Substitutions in a minibinder against a DUF1617 family protein

The target is a DUF1617 family protein from Carnobacteriaceae.

Target sequence: MKTIKLKNNEVVPVFNFLQEVELVGQASRGRTKFNKRLEEKNKEFNEDLTEIRKDYFEVDEAGELVLKDNKFQPKEDMTDEQMKELKDRVKELEEEEVEVSFAEYSKKYEALFEALDKLDVPLKGQDAFAYDQLMTAYEENEEEK

Starting minibinder sequence: SRLEEIAEIIRAIIKAQLDGINPIYLFNAVLDNKELEEEVREMFKEKKEEFRELSGADGQLEFLQEALDQVEEELKEVEEEEQ

Here is the predicted structure of the unmutated complex.
């Protein structure tokens, strides 16, 4: 197995969790490489989200979403039905799975997940959720070998 | 001023969110910036923890927009008192 599968809405919570966890040596380097891959996936997600928003919000002559007072401007013909459609499309995108490849740095990733498996600090909130999702995804990858 | 500085930081964080950059980088840069007042850094520390617990792109953006609105309202009040 060469990938870990995460939903788009899990990418940032996992990144944020890993950014703050204390790791040494190769585990820390593995975390850095993994988080770089998560950044790439987050960028792709936000590009897709921006394209969805262009169907519902005003776009300028350069093809960019219009902001007034840091808020998107609904198109003139925006309806409650279209707002619901937007929310449904965003939720669907957030729930799509992405694959994070780690074949290039396998020793660093092995060190990372070994350290995470032995993690002995208390977790709560989104960090507990992110840890559980990340370790579940890793364990599923290991079972498919 | 302090309020103007806070507003500029929040605007940068909002721009990062909209550009697909994780806002946590900007929160952390603020917390590490010794040129900022301790009260400002502590305020952003609290905002970072609240932000990290939010889910969904829309909820995160609304949180930041509300924070900016509150600071800009305070700026307007200060400017009116100085007139």
């Amino acid at each position: 197995m060469k990938t870990i599968k995460l939903k788009n809405n899990e990418v940032v919570p996992v990144f944020n969790f890993l950014q703050e966890v204390e790791l040494v040596g190769q585990a820390s380097r593995g975390r850095t490489k993994f988080n770089k891959r998560l950044e790439e996936k987050n960028k792709e997600f936000n590009e897709d989200l921006t394209e969805i928003r262009k169907d519902y919000f005003e776009v300028d002559e350069a093809g960019e979403l219009v902001l007034k007072d840091n808020k998107f401007q609904p198109k003139e013909d925006m309806t409650d039905e279209q707002m619901k459609e937007l929310k449904d499309r965003v939720k669907e995108l957030e729930e799509e799975e992405v694959e994070v490849s780690f074949a290039e740095y396998s020793k660093k990733y092995e060190a990372l997940f070994e350290a995470l498996d032995k993690l002995d600090v208390p977790l709560k909130g989104q960090d507990a959720f992110a840890y559980d999702q990340l370790m579940t995804a890793y364990e599923e990858n290991e079972e498919e070998k | 001023s302090r309020l103007e500085e806070i507003a500029e930081i929040i605007r940068a964080i909002i721009k990062a969110q909209l550009d697909g950059i994780n806002p946590i980088y900007l929160f952390n840069a603020v917390l590490d910036n010794k040129e900022l007042e301790e009260e400002v850094r502590e305020m952003f520390k609290e905002k970072k923890e609240e932000f990290r617990e939010l889910s969904g792109a829309d909820g995160q953006l609304e949180f930041l927009q509300e924070a900016l609105d509150q600071v800009e309202e305070e700026l307007k009040e200060v400017e009116e008192e100085e007139q």

Every structure and outcome here is a computed prediction, and nothing about binding has been measured.

1. p.Leu18Arg scores below the starting design, which remains the working design. Leu18, in the binder's first helix, rests against target Leu67 and Phe72, and with arginine there the binder can no longer be placed reliably. A charged side chain is probably a poor partner for these two hydrophobic loop residues.

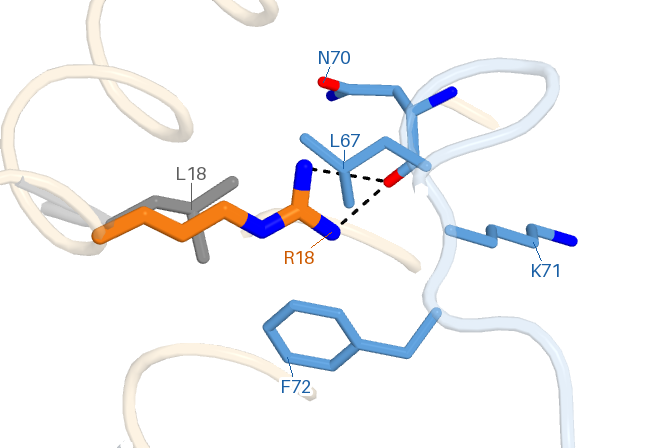
p.Leu18Arg beside target Leu67 and Phe72, with the old side chain gray, the new one orange and target residues blue. In every panel, a dashed line is a polar contact in that particular model; the description keeps to bonds found in a majority of the models.

2. p.Ile14Ala + p.Glu53Ala falls far below the working design and is discarded. Binder Ile14, in the first helix, only grazes target Asn70, while Glu53, in the third, lies against target Gln126 and hydrogen-bonds to its backbone. With both cut back to alanine, the predicted binding mode becomes uncertain. This trial cannot divide the loss between them.

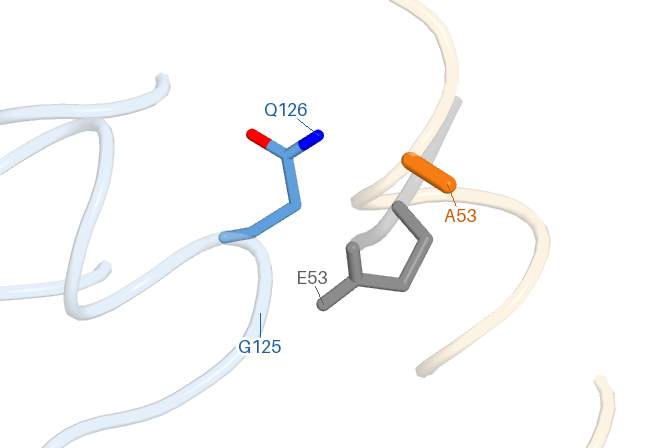
p.Glu53Ala near target Gly125 and Gln126.

3. p.Leu18Ile scores above the working design and is carried forward. Like leucine, isoleucine nestles against target Leu67 and Phe72. It preserves the hydrophobic character that arginine removed, and its branch nearer the backbone may fit the patch better, though the unchanged partners do not themselves explain the gain.

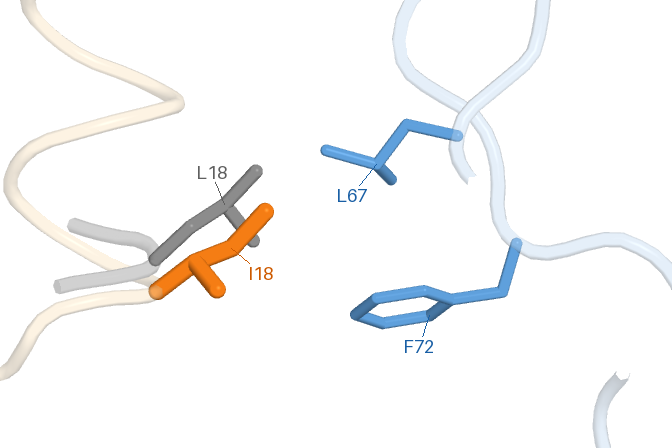
p.Leu18Ile with target Leu67 and Phe72.

4. p.Tyr25Leu also comes out above the working design and joins it. In the binder's second helix, Tyr25 lies against target Phe15 and Glu39 and hydrogen-bonds to the glutamate. Leucine keeps only the Phe15 contact. The inference is that hydrophobic packing matters most here, and that an exposed hydrogen bond, which competes with water, can be spared.

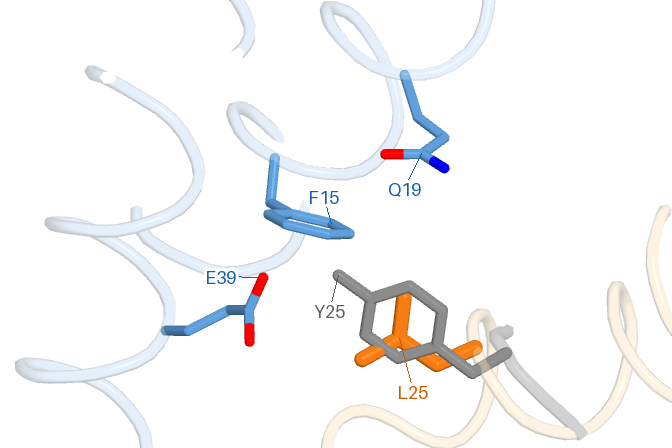
p.Tyr25Leu among target Phe15, Gln19 and Glu39.

5. p.Arg11Ile + p.Glu53Pro scores below the working design and is dropped. In the binder's first helix, Ile11 makes fuller contact with target Asn70 than arginine does. Pro53, however, loses the hydrogen bond to target Gln126 and most of the packing there. Proline also tends to disrupt helices, making it the likelier cause, although neither substitution is tested alone.

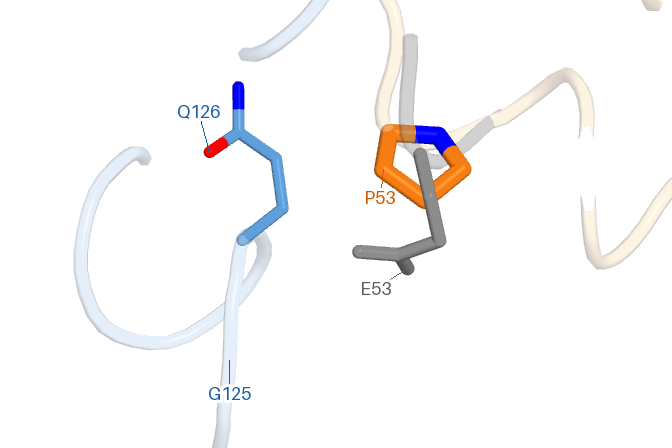
p.Glu53Pro next to target Gly125 and Gln126.

6. p.Asn22Gln + p.Arg52Asp + p.Asp58Glu lands far below the working design and is not kept. Binder loop residue 22 trades its hydrogen bond to target Asn16 for packing against Phe15. In the binder's third helix, Arg52 bonds to the backbone of target Asn16 and forms a salt bridge with Asp127; aspartate does neither, making only a backbone hydrogen bond to target Gln126, and neighbouring Glu53 loses its hold on that residue. In the fourth helix, Glu58 retains the salt bridge to target Arg53 and adds contact with Val90. Reversing a charge near target Asp127 is a plausible cause, but the three effects cannot be separated.

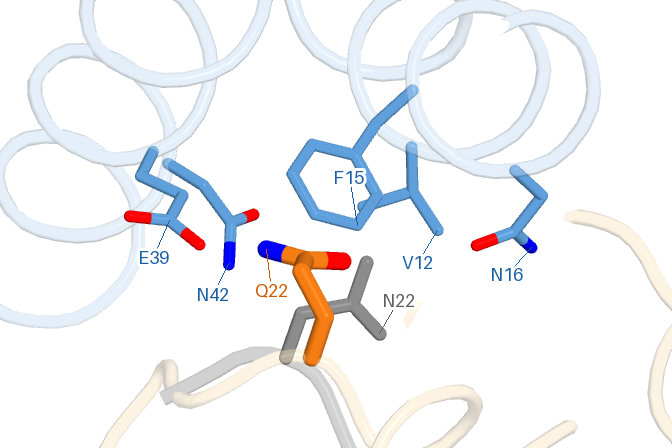
p.Asn22Gln with target Val12, Phe15, Asn16, Glu39 and Asn42.

7. p.Arg11Ala + p.Met43Phe scores above the working design, and both substitutions are retained. Binder residue 11 just brushes target Asn70 before and after, and residue 43, in the third helix, has no lasting target contact in either form. The contacts do not explain the gain, which might arise within the binder's own fold.

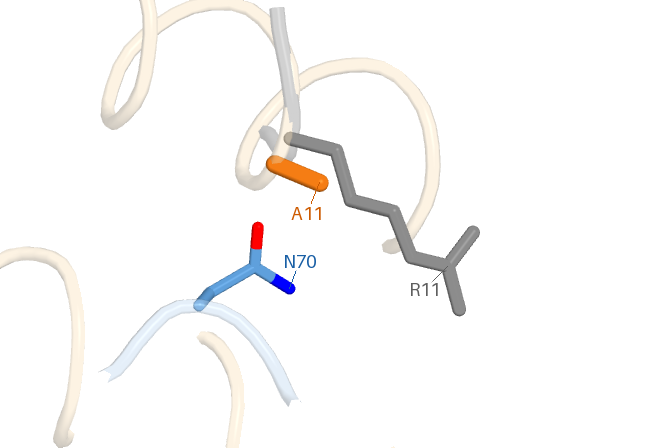
p.Arg11Ala near target Asn70.

8. p.Asp19Lys + p.Leu68Ala + p.Glu72Lys rises above the working design, and all three are carried forward. In the binder's first helix, residue 19 exchanges a backbone hydrogen bond to target Lys43 for a salt bridge with Glu64. In the fourth helix, Ala68 gives up most of leucine's contact with target Asn70, while Lys72 reaches target Asp69, forming a salt bridge where glutamate had no regular partner. Replacing two acids with lysines plausibly suits this acidic target loop, though the credit belongs to the set.

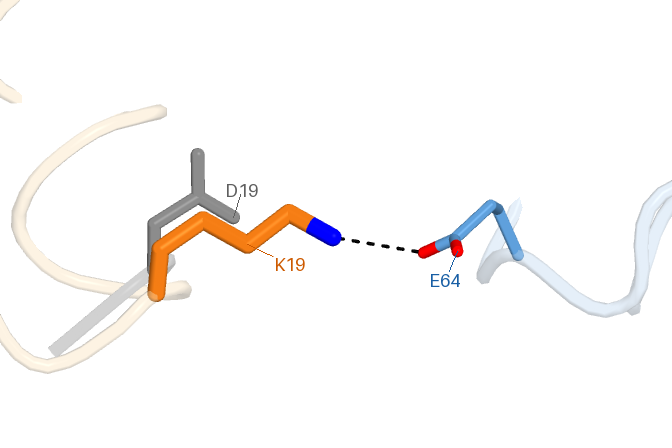
p.Asp19Lys with target Glu64.

9. p.Lys48Arg scores level with the working design, which stays unchanged. Either side chain reaches from the binder's third helix to form a salt bridge with target Glu20, so the two positive residues appear interchangeable. A new hydrogen bond from binder Asn28 to target Gln19 brings no evident benefit.

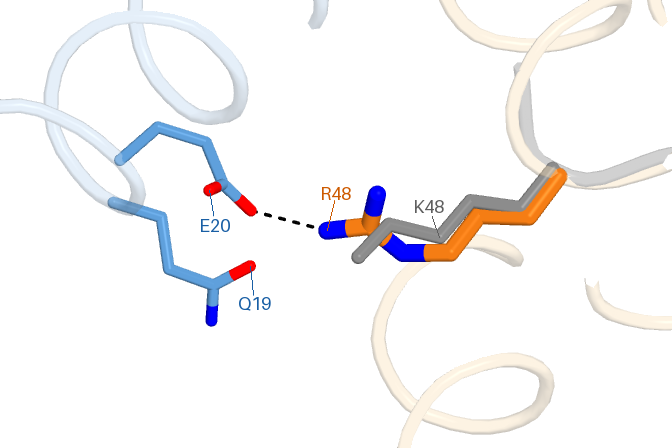
p.Lys48Arg beside target Gln19 and Glu20.

10. p.Glu5Gln + p.Glu38Pro + p.Gln60Leu roughly ties with the working design and is set aside. Binder positions 5 and 38, in the first and third helices, stay clear of the target. In the fourth helix, Leu60 settles against target Val12, which glutamine hardly reaches, and binder Leu54 gains a backbone hydrogen bond to target Gln126. Even a sensible hydrophobic pairing need not improve the whole design.

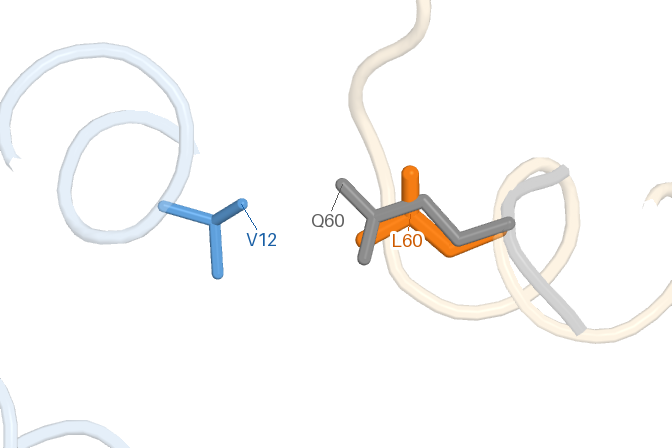
p.Gln60Leu with target Val12.

11. p.Asn28Tyr scores about the same as the working design and is not adopted. Asparagine, in the binder's second helix, only skims target Gln19 and Glu20, whereas tyrosine lies against both and hydrogen-bonds to Glu20. Binder Arg52 also gains packing and a salt bridge with that glutamate, but binder Glu49 now sits close to it too. Repulsion between the two acids may offset the added contacts.

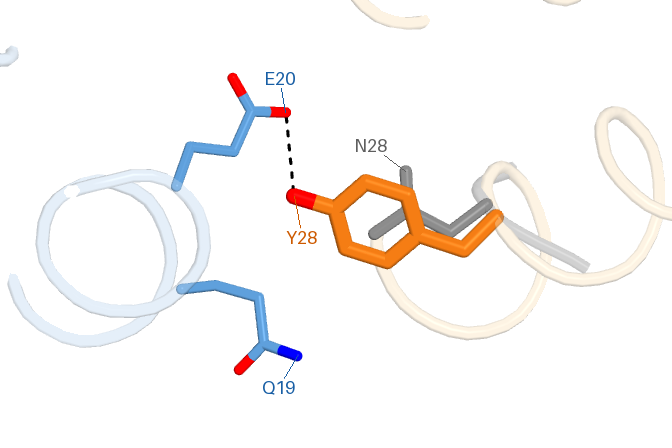
p.Asn28Tyr with target Gln19 and Glu20.

12. p.Glu37Asp + p.Glu38Pro scores neither above nor below the working design, so neither substitution is kept. These binder positions, where a loop enters the third helix, have no persistent target contact before or after. Proline is often tolerated at the start of a helix, which may explain why it costs nothing apparent here.

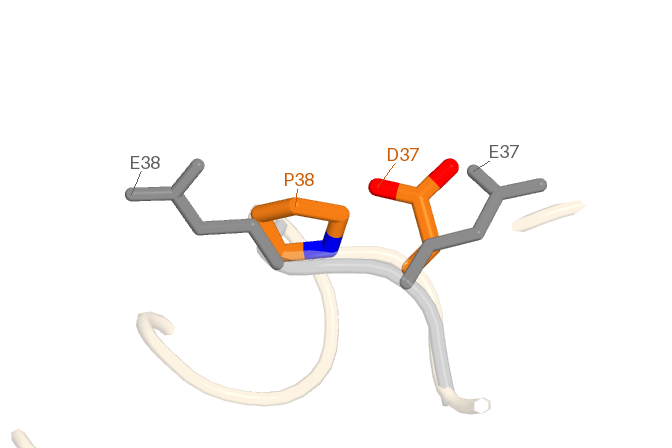
p.Glu37Asp + p.Glu38Pro, with no target residue near enough to draw.

13. p.Arg2Ile + p.Gly59Asp comes out even with the working design and is left behind. Binder positions 2 and 59, in the first and fourth helices, do not engage the target with either the old or the new residues. That probably explains why sizeable changes in chemistry matter so little.

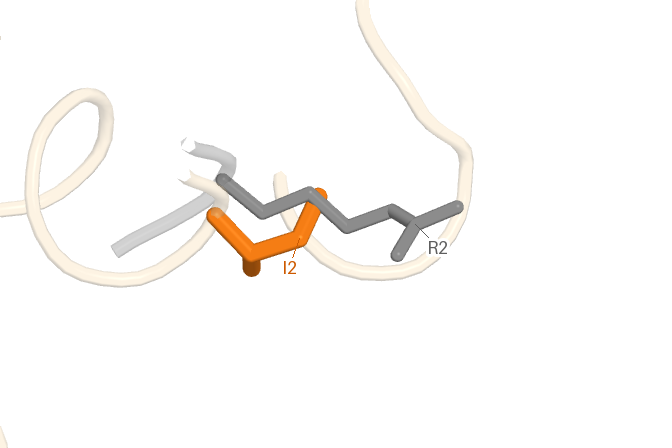
p.Arg2Ile, with no target residue within drawing range.

14. p.Ile14Ala, now on its own, scores below the working design, and isoleucine stays. By this stage binder Ile14 sits firmly against target Asn70, and alanine loses that contact. The larger side chain seems to support this target loop, and perhaps the binder's own packing. It may therefore have contributed to the loss in trial 2, although the background there was different.

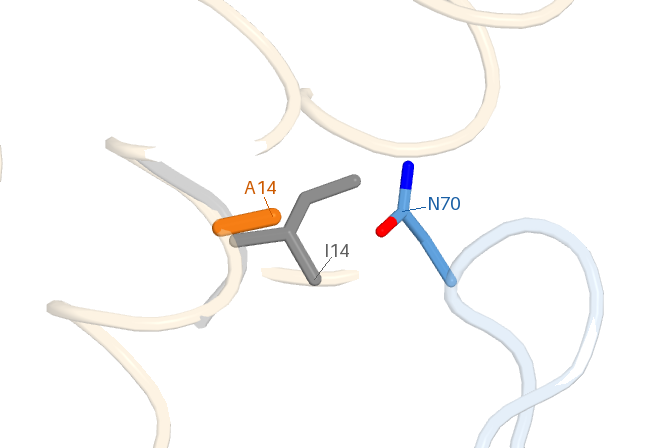
p.Ile14Ala near target Asn70.

15. p.Ile6Met scores on a par with the working design, which keeps isoleucine. Neither residue makes a sustained target contact from this position in the binder's first helix. Exchanging one hydrophobic side chain for another presumably leaves the fold much as it was.

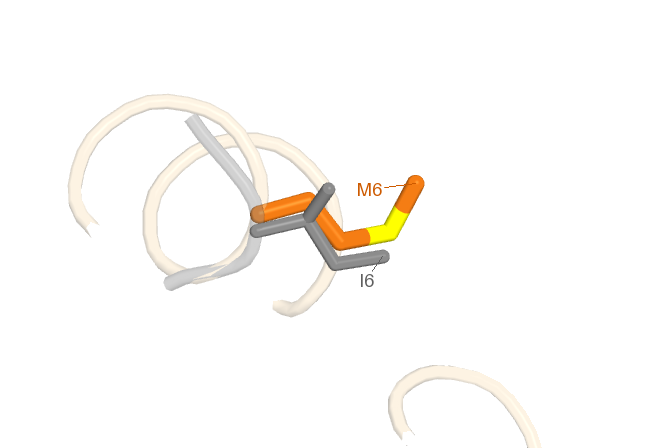
p.Ile6Met, with no target residue close enough to show.

16. p.Glu35Asp + p.Lys48Arg + p.Glu49Lys about matches the working design and is not carried forward. Binder positions 35, in a loop, and 49, in the third helix, remain without stable target partners, while Arg48 preserves the salt bridge to target Glu20. Binder Asn28 again bonds to target Gln19, and binder Arg52 gains packing against target Asn16. As in trial 9, small additions around a conserved charge pair make no clear difference.

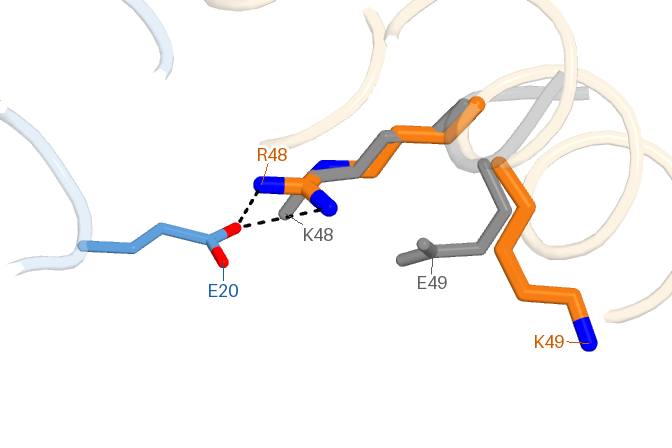
p.Lys48Arg + p.Glu49Lys near target Glu20.

17. p.Gly20Trp scores far below the working design and is rejected. The backbone of this binder loop residue still hydrogen-bonds to target Asn42, and the new ring lies against target Lys43. Nearby, binder Asn22 shifts its packing from target Val12 to Phe15. Tryptophan may crowd the site or strain a turn that needs glycine's flexibility, outweighing its extra contact.

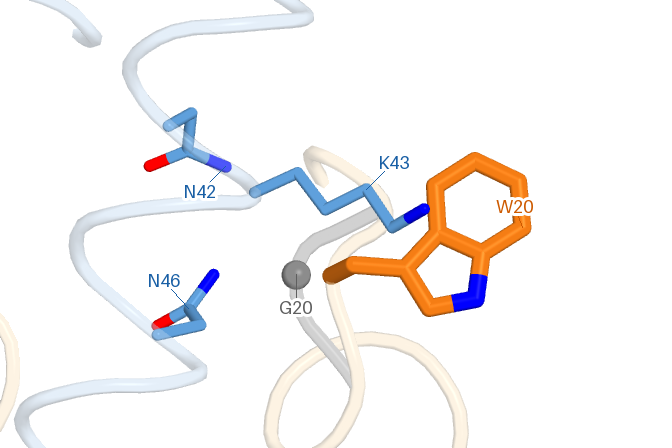
p.Gly20Trp among target Asn42, Lys43 and Asn46.

The best design overall is the working design reached in trial 8, carrying p.Arg11Ala + p.Leu18Ile + p.Asp19Lys + p.Tyr25Leu + p.Met43Phe + p.Leu68Ala + p.Glu72Lys. It scores far above the start, and its interface is predicted with confidence.

Final minibinder sequence: SRLEEIAEIIAAIIKAQIKGINPILLFNAVLDNKELEEEVREFFKEKKEEFRELSGADGQLEFLQEAADQVKEELKEVEEEEQ

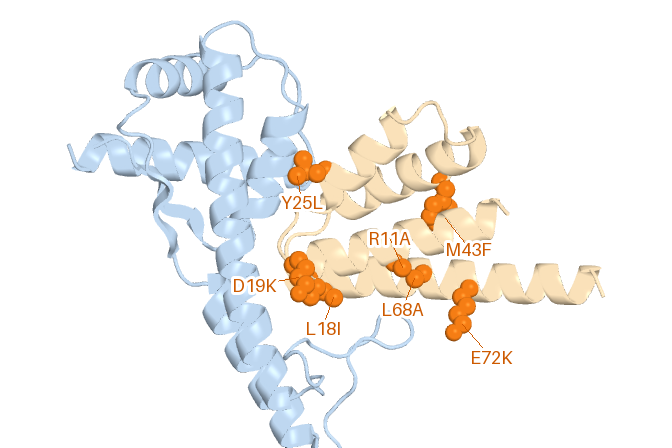
The final complex, with the target pale blue, the binder pale orange and side chains that differ from the start as orange spheres.

Against this target, the predictions favor hydrophobic side chains at a few binder positions: Ile18 against target Leu67 and Phe72, Leu25 against target Phe15, and Ile14 against target Asn70. They also favor glycine at binder position 20, whose backbone bonds to target Asn42. Binder Ile24, Ala57 and Leu61 add modelled packing against target Phe15, Phe45 and Phe72 respectively, but are never varied.

Around this packing, the predictions favor complementary charges. Binder Lys19 and Lys72, introduced together, pair with target Glu64 and Asp69, and either lysine or arginine at binder position 48 serves target Glu20. Binder Arg52 pairs with target Asp127, binder Asp58 with target Arg53, and binder Asp69 with target Lys71. Binder Asn22 and Glu53 hydrogen-bond to target Asn16 and Gln126, though the case for keeping them, like that for Arg52, rests on combined substitutions.

The predictions argue against arginine at binder position 18, alanine at 14 and tryptophan at 20, and less directly against an acid at 52 or alanine or proline at 53. Extra contacts at the edge of the interface, and most substitutions away from it, bring no predicted gain.